# Substitutions in a minibinder against a PucR helix-turn-helix protein

The binder covered a mostly helical surface of its target, a PucR C-terminal helix-turn-helix domain-containing protein from Actinomycetes. Leucine, methionine and isoleucine side chains formed a nonpolar strip there, bordered by charged and polar residues.

Target sequence: MYDTVARELLSPTHRELARTAEVFLDRAGQAGRAAAELGIHRQTLYYRLSRVEQLTKLDLDEGEDRLLLHMILKASRL

Starting binder, 72 residues: SRKELVEEVLEIYRELLKEYGKTKQDFNVFKEIVLELAKDPSLSFVELFKIAHYRAKKEMKELRKAGLKQDD

Predicted structure:
Amino acid sequence: MYDTVARELLSPTHRELARTAEVFLDRAGQAGRAAAELGIHRQTLYYRLSRVEQLTKLDLDEGEDRLLLHMILKASRL
Amino acid sequence: SRKELVEEVLEIYRELLKEYGKTKQDFNVFKEIVLELAKDPSLSFVELFKIAHYRAKKEMKELRKAGLKQDD
Repeated sequence: MYDTVARELLSPTHRELARTAEVFLDRAGQAGRAAAELGIHRQTLYYRLSRVEQLTKLDLDEGEDRLLLHMILKASRL
Repeated sequence: SRKELVEEVLEIYRELLKEYGKTKQDFNVFKEIVLELAKDPSLSFVELFKIAHYRAKKEMKELRKAGLKQDD
């Protein structure tokens, strides 16, 4: 497996999931603040984050996985 | 250019250091690995940074085990 980490997430099909992940990480994993910034309920945020984990195969409870995803999301906007 | 993009990503990583508990040594190790991997144009950007991330994590673990990081 040659690790297409975040490749699926970065596709136009998942634009909302990618934005959700980036806002969540920008808010240092503070779900309440991320949900408020996105204008969604916290329950919707958690659902989207679980989808992000499924698409990326990353564990967003692990700081190293958060850092990797955060960097990739920021880099994708260059 | 690929070189310019690599430099911009390294700047993003530098900005994220404190948030994720990374030190300047972590950055320098990551940077050296990224620059080496960037010589291979067949590596996608995402693959390059994933490899560099995990290699830097491993190298930093070995440096800390060797006791090179003392009291700050």

The binder faced this surface mainly with its first and third helices. All structures and outcomes were computed rather than measured, with each substitution's effect inferred from a model of the complex. Each mutant was compared with the parent sequence, meaning the best design at that point.

1. Introduced into the parent sequence, E47D produced no net change in predicted binding. Glu47, on the binder's third helix, had only grazed target Tyr2 and Asp3. The shorter aspartate formed a salt bridge with target Arg7, while binder His53 lost a hydrogen bond to target Glu64. The two changes may have offset each other, and the substitution was not kept.

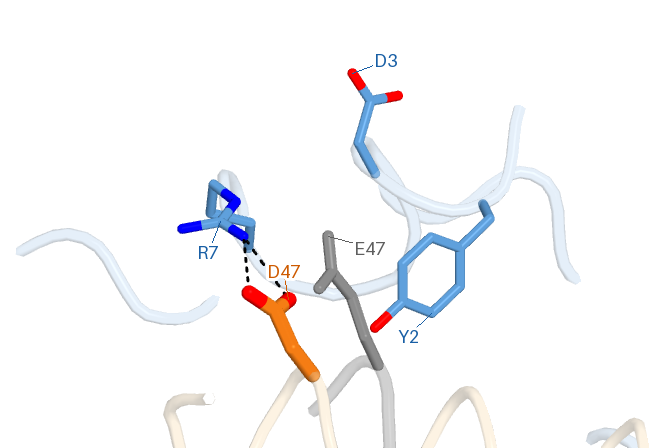
E47D with the old side chain in gray, the new one in orange, and target Tyr2, Asp3 and Arg7 in blue. Only one of the repeated predictions is pictured each time, with dashes for its possible hydrogen bonds; some don't hold up in repeat predictions, and the text doesn't count them.

2. According to the model, L16Y likely diminished binding. Leu16, on the first helix, had rested against target Leu67, His70 and Met71, and the tyrosine mutant could not be placed reliably. A larger, rigid ring with a polar tip probably fitted this largely nonpolar site poorly. Leucine stayed.

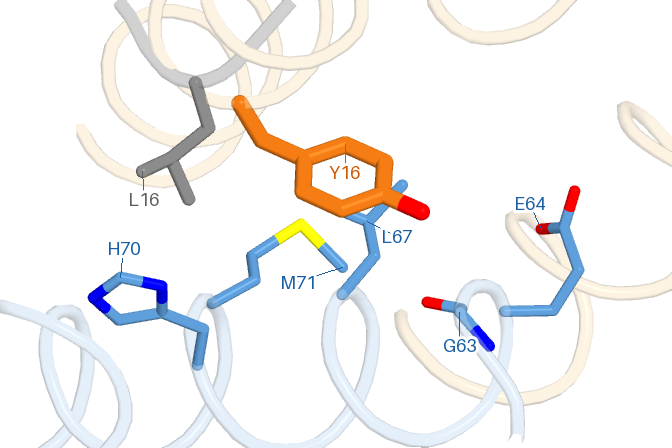
L16Y laid onto the parent's pose, with target Leu67, His70 and Met71.

3. Versus the parent sequence, the Y20K mutant was predicted to be by far the weaker binder. Tyr20, at the end of the first helix, had lain against target Arg66, Leu67 and His70 and hydrogen-bonded to that histidine. Lysine left the binding geometry uncertain. It removed the ring and hydroxyl and may have brought a positive charge near Arg66. Tyrosine was retained.

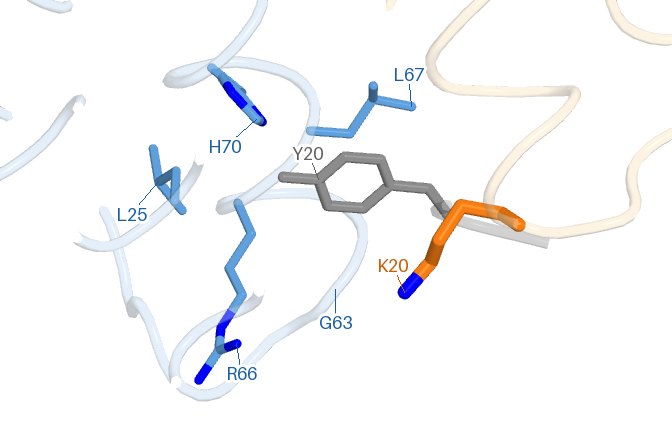
Y20K laid onto the parent's pose, with target Arg66, Leu67 and His70.

4. Against the target, the L5M mutant performed on par with the parent sequence in the prediction. Leu5, early in the first helix, had leaned on target Leu78, which methionine only brushed. A flexible nonpolar side chain seemed tolerable at this edge of the interface, but it offered no advantage and was not adopted.

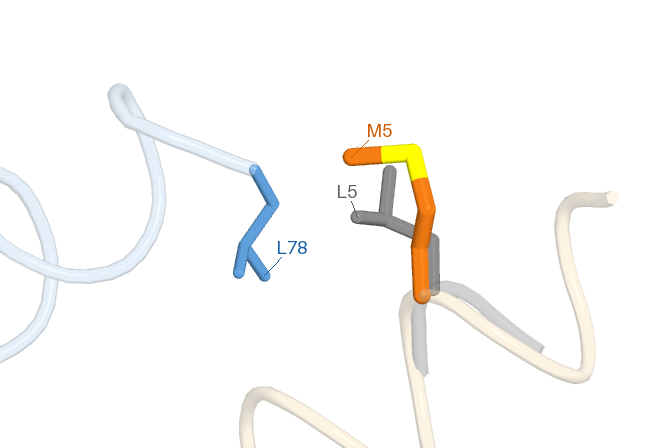
L5M beside target Leu78.

5. As for V46I, modelled binding ended up about as strong as before. Valine on the third helix had sat against target Ile72, whereas isoleucine made only glancing contact with target Val5 and Leu10. Binder His53 also lost a hydrogen bond to target Glu64. The extra carbon apparently found no better fit, and valine stayed.

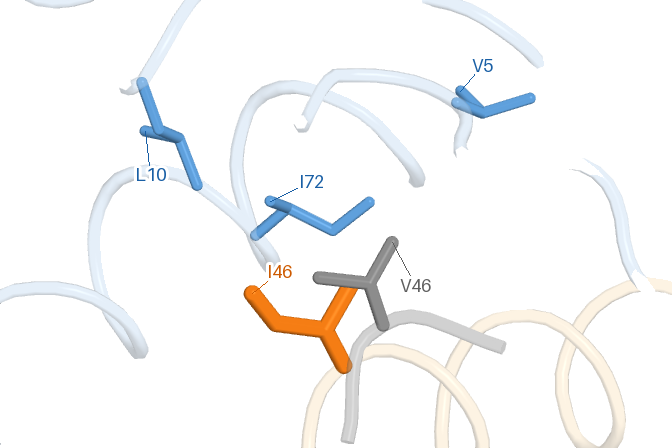
V46I among target Val5, Leu10 and Ile72.

6. Placed in the parent sequence, E8Q left predicted binding essentially unchanged. Glu8, on the first helix, had lain against target Leu78. Glutamine touched it more lightly, and binder His53 again lost a hydrogen bond to target Glu64. The similar outcome with a neutral side chain of like size suggested that the charge mattered little. Glutamate remained.

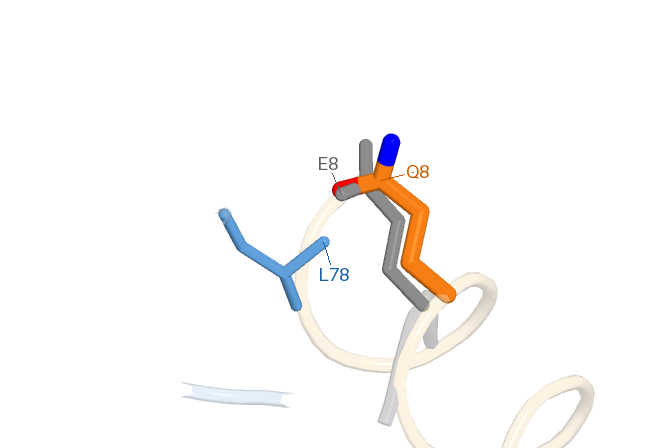
E8Q beside target Leu78.

7. The model indicated that K22L likely weakened binding. Lys22, in the loop after the first helix, had formed a salt bridge with target Glu64 and rested on target Leu67. The mutant's position on the target was uncertain. Leucine could offer nonpolar surface but no charge, so the missing salt bridge was a plausible cause. Lysine was kept.

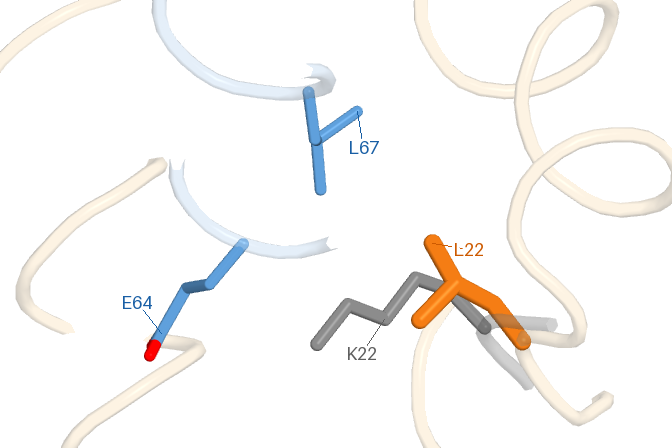
K22L with target Glu64 and Leu67.

8. Compared with the parent sequence, the Y20E mutant was expected to be the weaker binder. No dependable arrangement emerged to replace tyrosine's contacts with target Arg66, Leu67 and His70, although glutamate might in principle have paired with the arginine. Since both charges had fared worse here, loss of the ring and its hydrogen-bonding hydroxyl was the simplest shared explanation. Tyr20 stayed.

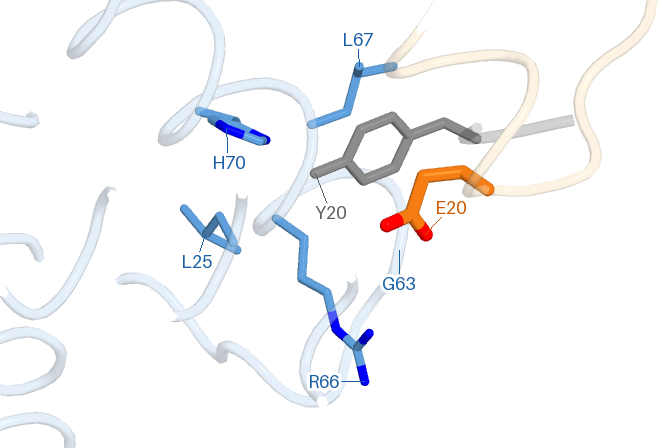
Y20E with target Arg66, Leu67 and His70.

9. Against the target, the L17H mutant performed better than the parent sequence in the model. Neither leucine nor histidine at this first-helix position touched the target consistently. Elsewhere, binder Glu8 lost its packing against target Leu78, as did binder His53 against target Glu64. The contacts did not explain the gain. L17H was carried forward.

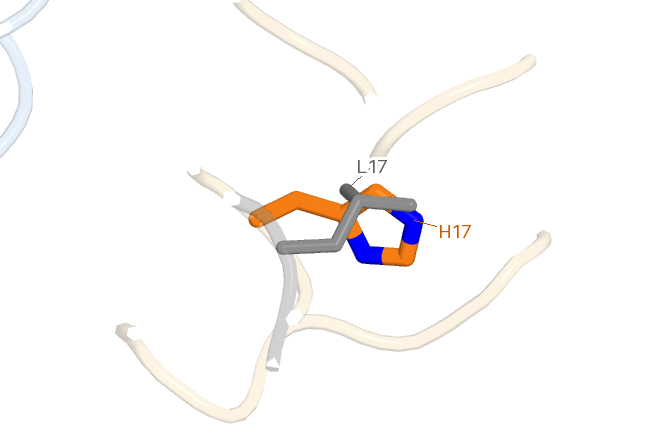
L17H, with no target residue close enough to be drawn.

10. With F49V, predicted binding ended up stronger. Phe49, on the third helix, had only skimmed target Ala75, whereas valine settled against target Met71. Binder Ile12 also reached that methionine, binder Val46 met target Leu10, and binder Glu8 regained target Leu78. Removing the bulky ring may have let both helices seat more closely. F49V joined the parent sequence.

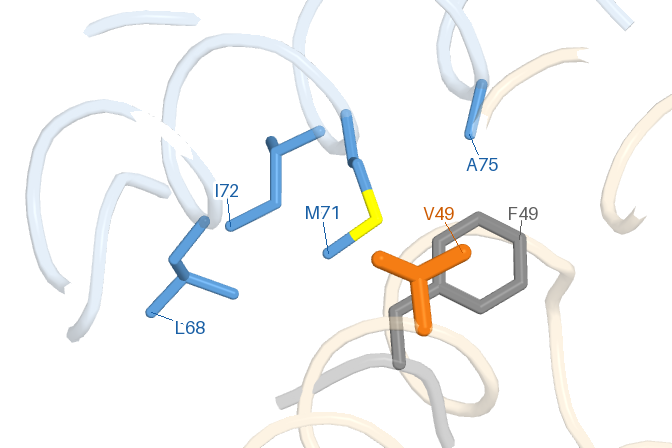
F49V among target Leu68, Met71, Ile72 and Ala75.

11. Introduced into the parent sequence, K50T produced a gain in computed binding. In that parent, Lys50 on the third helix had hydrogen-bonded to the backbone of target Val5 and contacted Val5 and Ile72. Threonine gave up the bond and nestled against target Tyr2, Val5 and Leu68. A short, uncharged, branched side chain probably suited these mostly nonpolar neighbors better. K50T was kept.

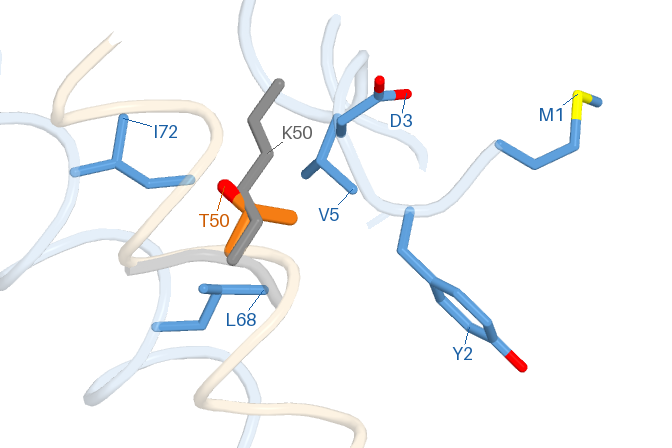
K50T with target Tyr2, Val5, Leu68 and Ile72.

12. By the model's account, V49H likely diminished binding sharply. In the current parent, binder Val49 lay against target Ile72 and Ala75, but the histidine mutant could not be positioned with confidence. Its ring was probably too large, too polar or both for this part of the strip. Valine stayed.

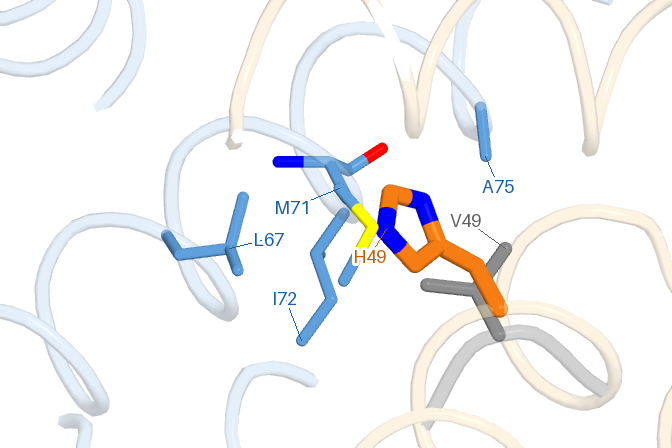
V49H laid onto the parent's pose, with target Leu67, Met71, Ile72 and Ala75.

13. Versus the parent sequence, the L5I mutant was predicted to bind more weakly. Binder Leu5 now only grazed target Leu78, and isoleucine made fuller contact, so the contacts did not account for the loss. Branching next to the backbone may have suited the first helix less well than leucine or methionine did. The substitution was dropped.

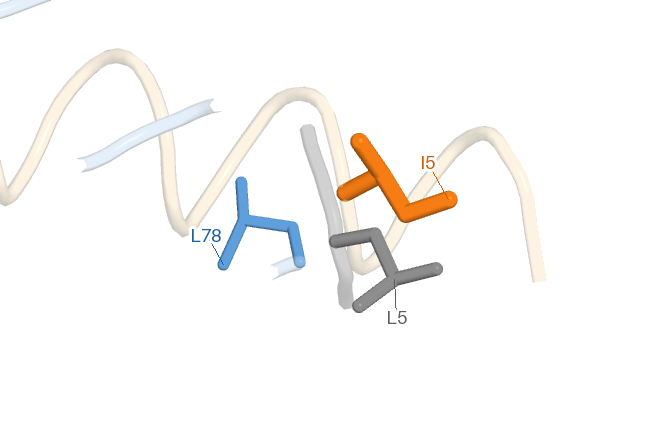
L5I beside target Leu78.

14. In the modelled complex, the E8F mutant performed far worse than the parent sequence. Phenylalanine kept glutamate's contact with target Leu78 and added Ala75. However, binder Phe45 shifted from target Leu78 to Ala75, and binder Val46 lost target Leu10 and Ser76. The new ring may have crowded the third helix out of position, a problem the smaller glutamine would have avoided. Glu8 was retained.

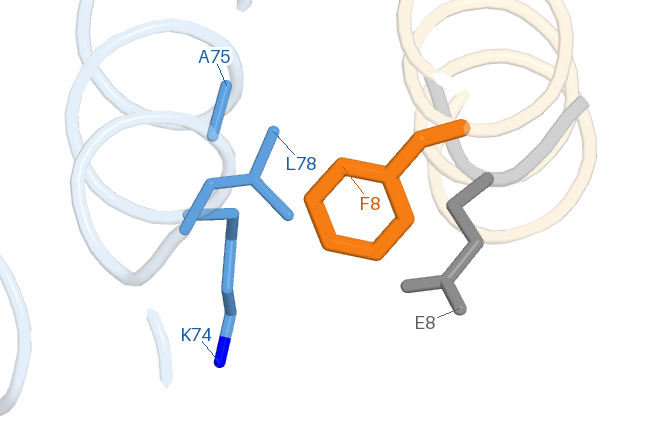
E8F with target Lys74, Ala75 and Leu78.

15. As for F45L, the design ended up binding better in the prediction. Leucine on the third helix preserved phenylalanine's contact with target Leu78. On the first helix, binder Tyr13 gained target Leu67, while binder Ile12, Leu16 and Tyr20 lost target Ala75, Met71 and Gly63, respectively. Less bulk may have eased the fit, though these mixed changes left the cause unclear. F45L was carried forward.

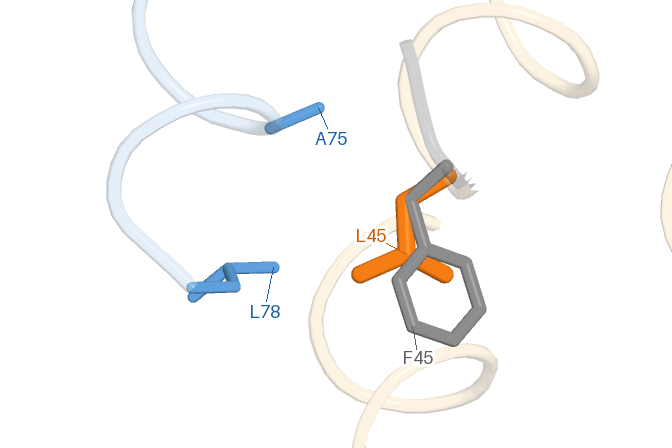
F45L with target Ala75 and Leu78.

16. Made in the parent sequence, V49Y produced a large loss in predicted binding. Valine had contacted target Met71, whereas tyrosine lay against Ala75. Binder Val9 gained target Leu78, binder Leu16 regained Met71, and binder Tyr13 hydrogen-bonded to that methionine's backbone. Meanwhile, binder Glu8 lost target Leu78, and binder Ile12 lost target Met71 and Lys74. The ring seemed to force a less favorable seating of the first helix. Valine remained.

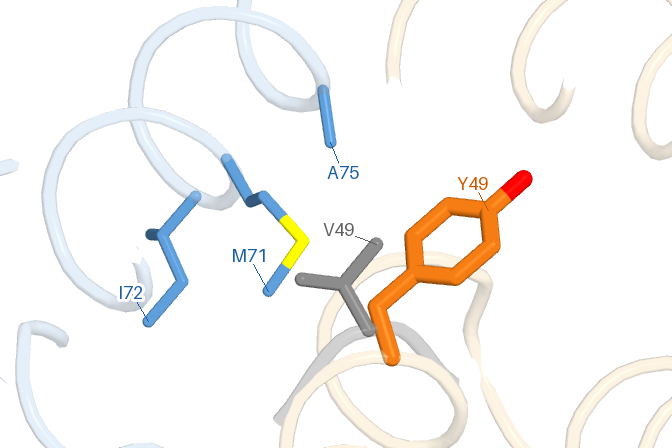
V49Y among target Met71, Ile72 and Ala75.

17. From what the model showed, K57Y likely had no effect on binding. Tyrosine, like lysine at this third-helix position, rested against target Glu64. Binder Thr50 gained target Leu68 and binder His53 gained target Leu67, without evident benefit. The positive charge here appeared dispensable, but the parent sequence was left unchanged.

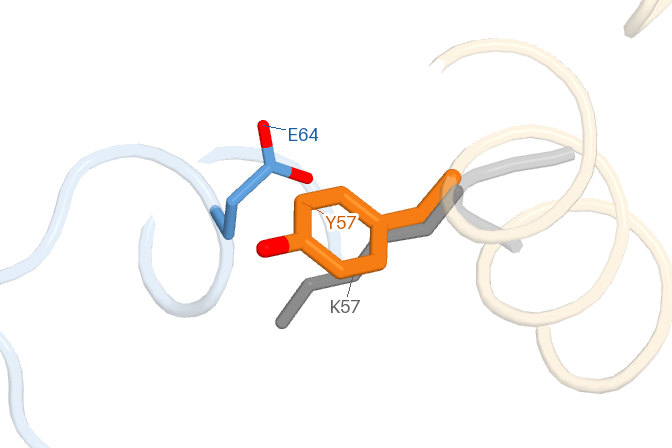
K57Y beside target Glu64.

18. Next to the parent sequence, the K57R mutant was predicted to be an equally good binder. Arginine preserved the charge and the contact with target Glu64, and binder Thr50 again picked up target Leu68. The position seemed to accept several large side chains without preference, and lysine stayed.

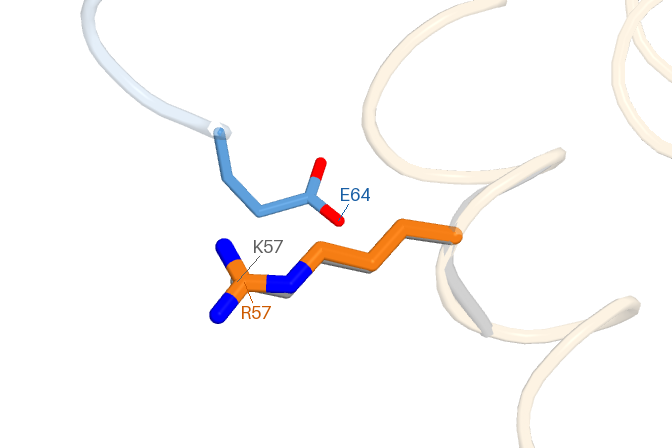
K57R beside target Glu64.

The best design overall carried L17H, F45L, F49V and K50T. Its interface was modelled with confidence, and it was predicted to bind far better than the starting binder.

Final sequence: SRKELVEEVLEIYRELHKEYGKTKQDFNVFKEIVLELAKDPSLSLVELVTIAHYRAKKEMKELRKAGLKQDD

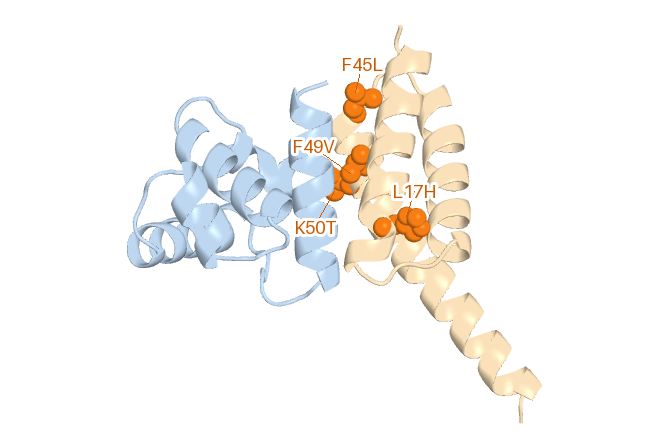
The final complex, with the target in pale blue, the binder in pale orange, and the side chains changed by L17H, F45L, F49V and K50T as orange spheres.

For this target, the predictions favored compact side chains where the binder's third helix met the nonpolar strip: Leu45 against target Leu78, Val46 against Leu10 and Ile72, Val49 against Met71, and Thr50 against Tyr2 and Val5. Binder His53 and Tyr54 extended that face over target Leu68. On the first helix, Ile12 and Tyr13 covered target Met71, and the predictions favored leucine at position 16 and a tyrosine at 20 that hydrogen-bonded to target His70. They also favored a lysine at loop position 22 paired with target Glu64 and, for no evident structural reason, histidine at 17.

Binder positions 47 and 57 tolerated the substitutions tried. The predictions argued against rings at 8, 16 and especially 49, charged replacements at 20, leucine at 22, and isoleucine at 5. Around target Met71, Ala75 and Leu78, they generally preferred modest side chains, even when a larger one added contacts.